The binder, a nanobody, covered a patch of loops and neighbouring helices on an AAA domain protein from Acinetobacter. This surface included a loop of mostly small residues near the N-terminus, an acidic stretch, and a mixture of hydrophobic and polar side chains.

Target sequence: MKILVTGRPASGKSIFAKHLKTEYPDFTIIESDDCGLDRKWFYTSIKNTENCIVVVQHKKLIQVPIEFDKSYECTRLSNDMFQVNDGSNVEFFEFSKM

Starting nanobody: QVQLQESGGGLVQAGGSLRLSCAASGFTDSYASMGWYRQAPGKEREFVAWIYRVGVLDYADSVKGRFTISRDNAKNTVYLQMNSLKPEDTAVYYCAREAGGSESDKLYWGQGTQVTVSS

In silico complex, binder last:
Amino acid sequence: MKILVTGRPASGKSIFAKHLKTEYPDFTIIESDDCGLDRKWFYTSIKNTENCIVVVQHKKLIQVPIEFDKSYECTRLSNDMFQVNDGSNVEFFEFSKM
Amino acid sequence: QVQLQESGGGLVQAGGSLRLSCAASGFTDSYASMGWYRQAPGKEREFVAWIYRVGVLDYADSVKGRFTISRDNAKNTVYLQMNSLKPEDTAVYYCAREAGGSESDKLYWGQGTQVTVSS
């Protein structure tokens, strides 16, 4: 199962990915936000990892066809709060309580 | 020691244009993603525009079609061309840059430059 977590910079996406790991403890977190030169390894890691949580800043940064079973979009609301939208529901989180 | 220094703010009439610059110094990675946030009086800081490492651009809906982000990697500088300015664009504009790492919801911030759009 592949899970996508998206969000603009400082949106809470990395914090939410860690939150998801409590529900999916065997999943590998794969983040794209630190290496332009590592795009090949990013895509190879996703393709070679059956169970993963993929964290990207924008969906357009995934420039090869990859299908995700679940998708979450993180949006910063304030210095203290962010929201997560799964396509059906919106849940609210505090940065300090995560 | 890392720094982000904004410039190019000022007073402009509605419909006018400004070009903001953000010079980055002390960073070793000239390709790190960078962009702009803004904060109007009494409001939270909000996203404006972002340029990612691979050249993907992202804009807030409120500025799409009016603002253009660009960068010069050789100068470690990011630009925001602001056209068709409206009074609601009045804010302090902050340059921001990714801090890196697997937990980076953290950003480096500049000190801000004031943009005032009069009607």

Numbering runs sequentially along each chain, not by an antibody scheme. All structures were computed and each effect was judged by comparing predicted interfaces, so nothing was measured. Each variant was made from, and compared with, the best design so far; mutations were kept only where stated.

## Variant 1: V54W

V54W, in CDR2, was predicted to boost binding and was kept. Valine had touched only target R39, whereas tryptophan also reached F42 and L61, probably burying more hydrophobic surface. Binder E98 also gained a salt bridge to target K13 and a hydrogen bond to Q57.

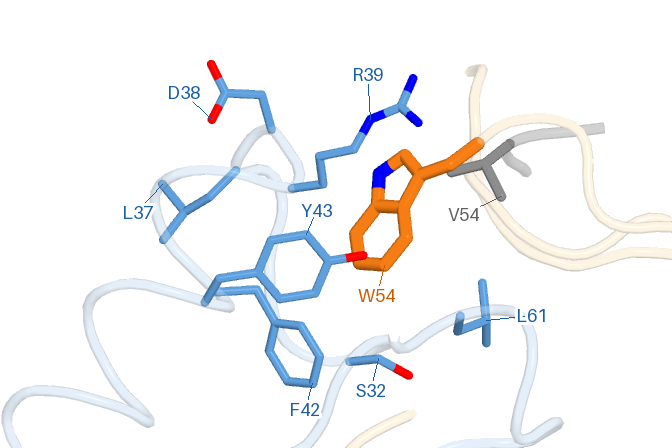
V54W, with the old side chain gray, the new one orange, and target residues including R39, F42 and L61 blue. Throughout, dashed lines are the polar contacts of just the one model drawn; the text goes by what most predictions agree on, which may be fewer bonds.

## Variant 2: Y52V, E98I, D105T

With Y52V in CDR2 and E98I and D105T in CDR3, the nanobody was predicted to bind far worse. Y52 had rested against target P9, Q57, H58 and L61, E98 had paired with target K13, and D105 had hydrogen-bonded to the target backbone from G12 to I15. The variant could not be placed reliably, and no single mutation could be blamed.

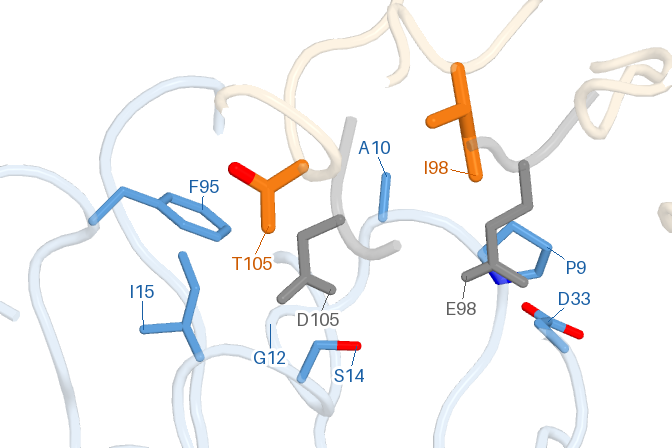
D105T and E98I with target P9, G12, S14, I15 and D33.

## Variant 3: D29N, D105M

D29N in CDR1 and D105M left predicted binding about the same. D29 had only grazed target G36. M105 exchanged the backbone hydrogen bonds for contact with target I15 and F95, and binder E98 lost its salt bridge. The hydrophobic packing, with a new hydrogen bond from binder R53 to the target G36 backbone, may have compensated.

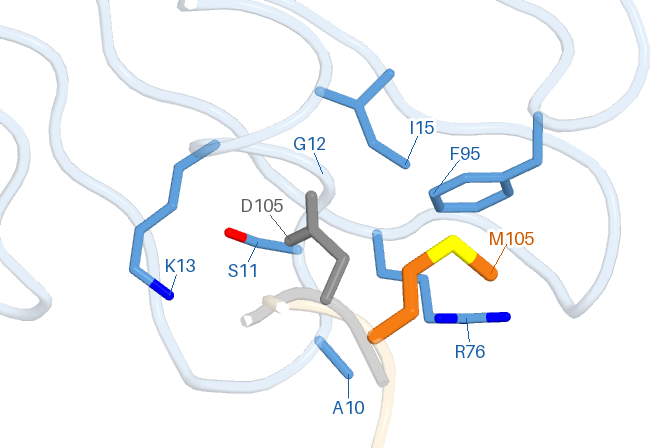
D105M with target G12, K13, I15 and F95.

## Variant 4: W54G

W54G was predicted to diminish binding. Lacking a side chain, glycine gave up target R39, F42 and L61, and binder E98 lost its bonds to target K13 and Q57. This supported the idea that the patch rewarded a large side chain.

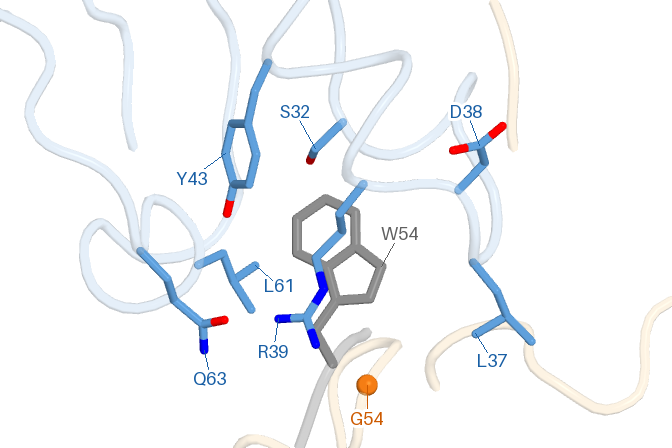
W54G with target L37, R39, Y43 and L61.

## Variant 5: W54Y, E98D

The variant carrying W54Y and E98D was predicted to bind worse. Tyrosine hydrogen-bonded to target R39 and touched L61 and Q63, but missed F42. The shorter D98 kept the hydrogen bond to target Q57 without the salt bridge to K13. Lost reach at either position could have been responsible.

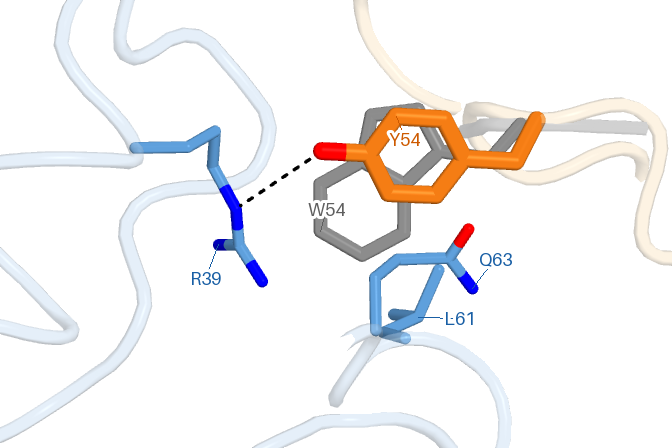
W54Y with target R39, L61 and Q63, the old binder laid onto the new pose.

## Variant 6: Y52S, S102K, D105Y

Together, Y52S and the CDR3 mutations S102K and D105Y were predicted to diminish binding greatly. S52 only brushed target Q57 and L61, while Y105 touched target I15 without aspartate's hydrogen bonds. These losses apparently outweighed the new contacts, including a bond from the K102 backbone to target K18.

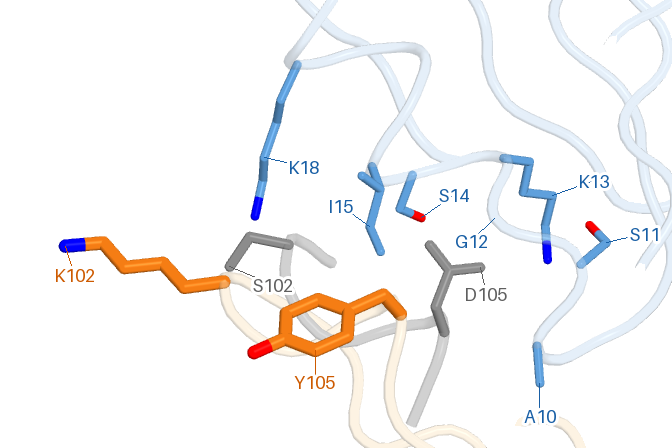
D105Y and S102K with target G12, K13, S14, I15 and K18.

## Variant 7: Y31G, K106Q, L107I

Combining Y31G in CDR1 with K106Q and L107I in CDR3 was predicted to boost binding, and all three were carried forward. Their own contacts did not explain why: positions 31 and 106 made no steady ones, and I107 lay against target P9 and A10 as leucine had. The benefit may have been indirect, since binder R53 gained a salt bridge to target D33 and W54 reached target S32.

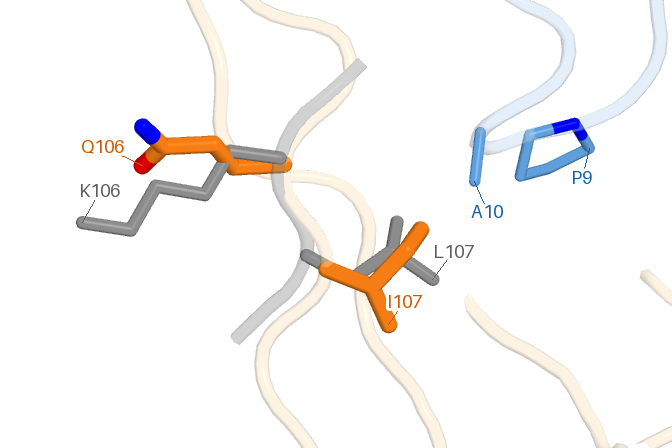
L107I and K106Q with target P9 and A10.

## Variant 8: D105R, I107Y

Far worse binding was predicted for D105R with I107Y. Arginine abandoned the bonds to the target's G12–I15 backbone and the salt bridge to K13, pairing instead with target E31 and D34. Y107 kept target P9 but lost A10, and binder E98 also lost its salt bridge. The new charge pairs seemed a poor substitute for the hold on this loop.

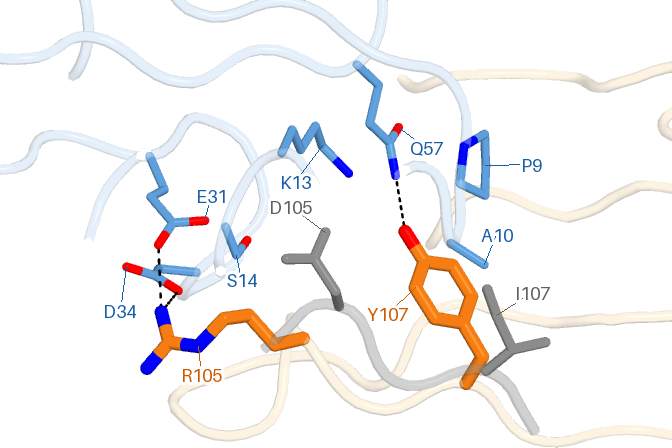
D105R and I107Y with target P9, K13, E31 and D34, the old binder laid onto the new pose.

## Variant 9: R53Y

On its own, R53Y in CDR2 was predicted to diminish binding. Tyrosine still touched target D33, but lost the salt bridge to it and the hydrogen bond to the target G36 backbone. A flexible, positive hydrogen-bond donor probably suited this acidic stretch better than a neutral ring.

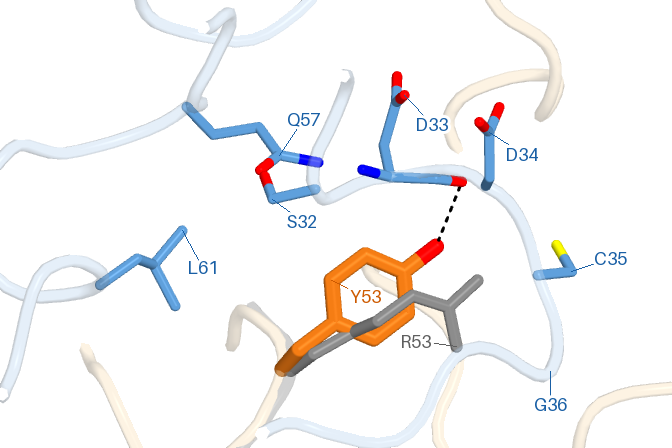
R53Y with target S32, D33, D34 and G36.

## Variant 10: E103R

The CDR3 charge reversal E103R made little difference to predicted binding. A salt bridge to target K18 gave way to contact with I29, and binder G101 lost a backbone hydrogen bond to target D34. Either those bonds mattered little or the new packing offset them.

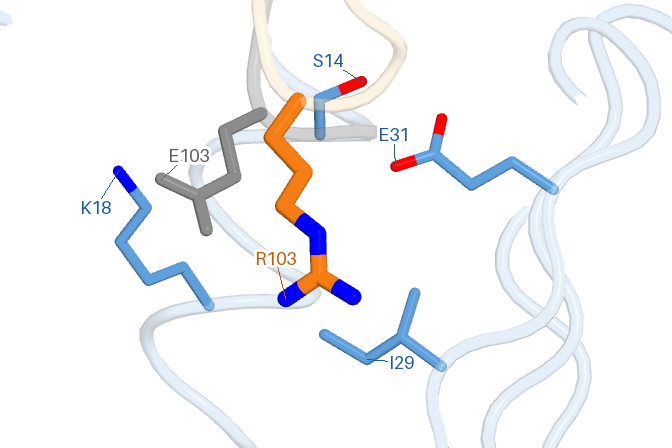
E103R with target S14, K18, I29 and E31.

## Variant 11: S33P, R53K

With S33P in CDR1 and R53K, the nanobody was predicted to bind better and became the best design so far. Proline settled against target P9 and Q57, which serine had only skimmed. Lysine lost the salt bridge to target D33 but kept the hydrogen bond to the G36 backbone, added another to that of S32, and touched L37. Binder W54 gained hydrogen bonds to target L37 and Q63, although binder Y37 lost its bond to target P9. Either mutation could have improved the fit.

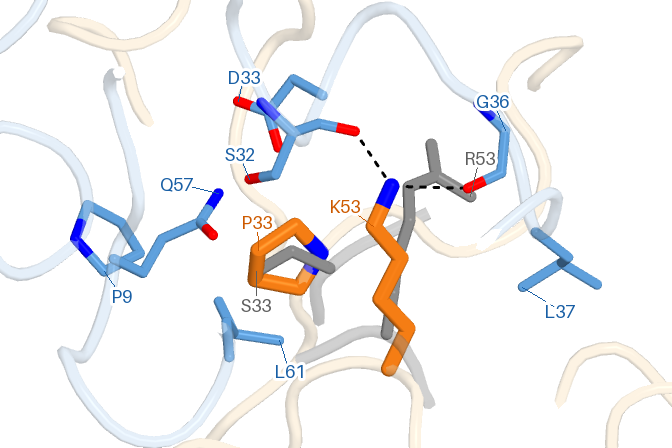
R53K and S33P with target P9, S32, G36, L37 and Q57.

## Variant 12: S30I, P33R, Y52H

The CDR1 mutations S30I and P33R, joined by Y52H, were predicted to diminish binding sharply. Neither I30 nor R33 made steady contact, and H52 touched target Q57 and L61 but no longer P9 or H58. Removing two partners of target P9 was a plausible cause.

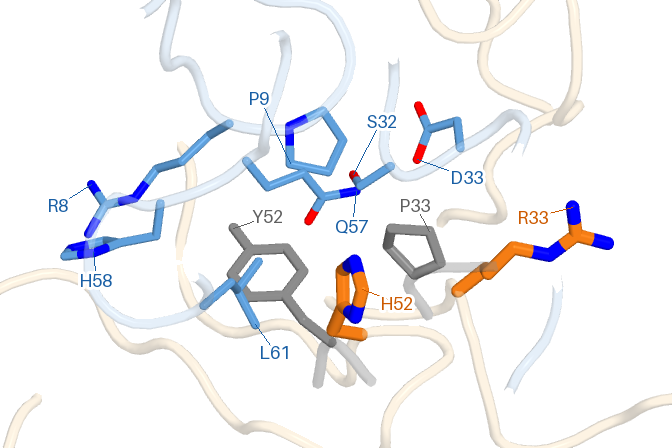
Y52H and P33R with target P9, Q57, H58 and L61.

## Variant 13: D105H

The D105H variant was predicted to bind far worse. Aspartate had hydrogen-bonded to the backbone of target G12 and K13; with histidine, no dependable binding arrangement emerged. The ring perhaps offered neither a compact carboxylate for the loop's amides nor methionine's flexible packing.

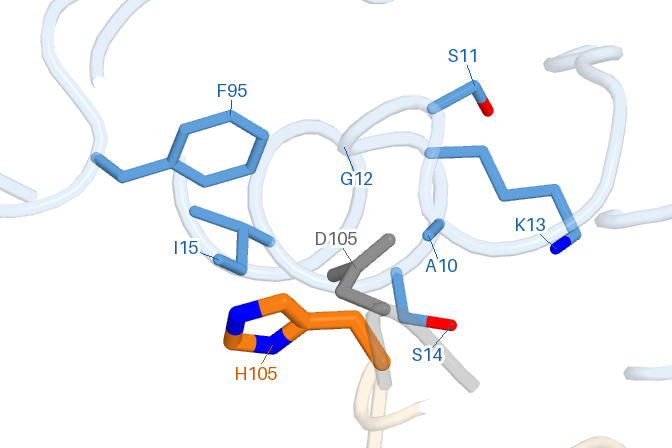
D105H with target G12, K13, I15 and F95.

## Variant 14: W50I, K53P, D105N

W50I and K53P in CDR2, with D105N, were predicted to diminish binding severely. The binder's placement was too uncertain to describe new contacts. Isoleucine removed a ring that had covered target P9, proline could not donate lysine's hydrogen bonds, and asparagine lacked aspartate's charge. Any of these might have contributed.

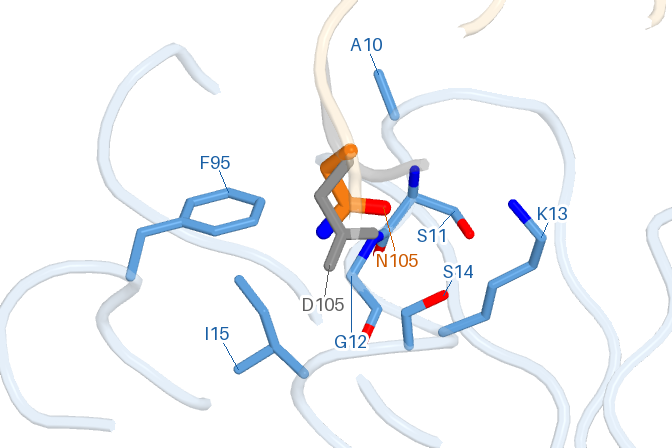
D105N with target G12, K13 and I15, the variant laid onto the earlier design's pose.

## Variant 15: D58S, G101R, S104E

A variant combining D58S in CDR2 with G101R and S104E in CDR3 was predicted to bind far worse, and yielded no trustworthy complex. D58 had formed a salt bridge with target R8, while G101 had lightly touched target D33 and D34, and S104 target S14. Losing the bridge or crowding the interface could have explained the result.

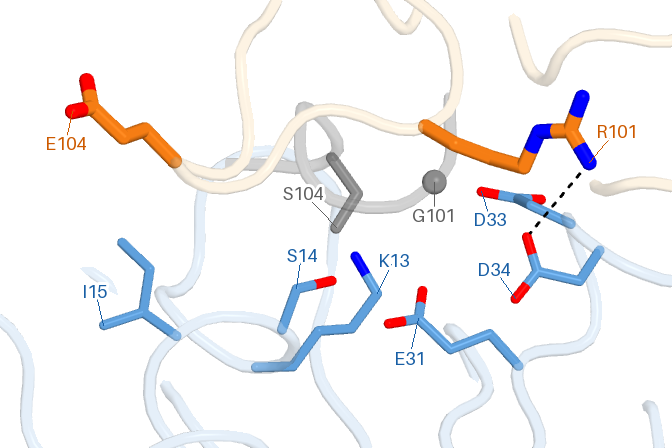
G101R and S104E with target S14, E31, D33 and D34.

## Variant 16: S104G

Predicted binding was essentially unchanged by S104G. Serine and glycine both made only glancing contact with target S14, suggesting that the hydroxyl contributed little.

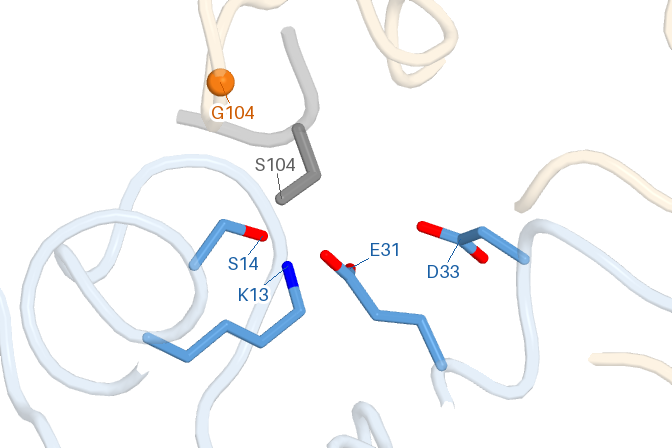
S104G with target K13, S14, E31 and D33.

## The overall best design

Variant 11 was the overall best and was predicted to bind far better than the starting nanobody. It carried Y31G, S33P, R53K, V54W, K106Q and L107I, and its interface was modelled with confidence.

Final sequence: QVQLQESGGGLVQAGGSLRLSCAASGFTDSGAPMGWYRQAPGKEREFVAWIYKWGVLDYADSVKGRFTISRDNAKNTVYLQMNSLKPEDTAVYYCAREAGGSESDQIYWGQGTQVTVSS

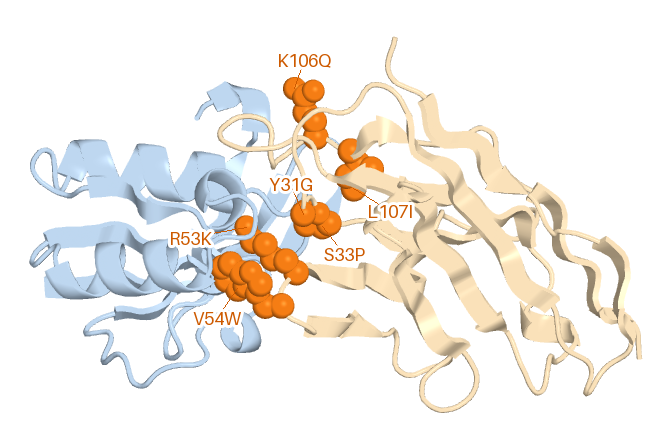
The final complex, with the target pale blue, the binder pale orange, and side chains that differ from the start as orange spheres.

The predictions favored tryptophan at binder position 54, spanning target L37, R39, F42 and L61, beside a flexible, positive donor at 53 for the target backbone. They also favored aspartate at binder position 105, bonded to the backbone of target G12 and K13. Only methionine, tested alongside D29N, replaced it without a predicted loss.

In the best model, binder P33, W50, Y52 and I107 surrounded target P9 with rings and hydrophobic surface, while the acidic D58 and E98 paired with target R8 and K13. Support for these choices came only from combined mutations. Binder positions 103 and 104 each tolerated a substitution.

The predictions argued most directly against glycine at binder position 54, tyrosine at 53 and histidine at 105. Less specifically, they disfavored combinations that shrank Y52 or removed the salt bridges made by D58 and E98.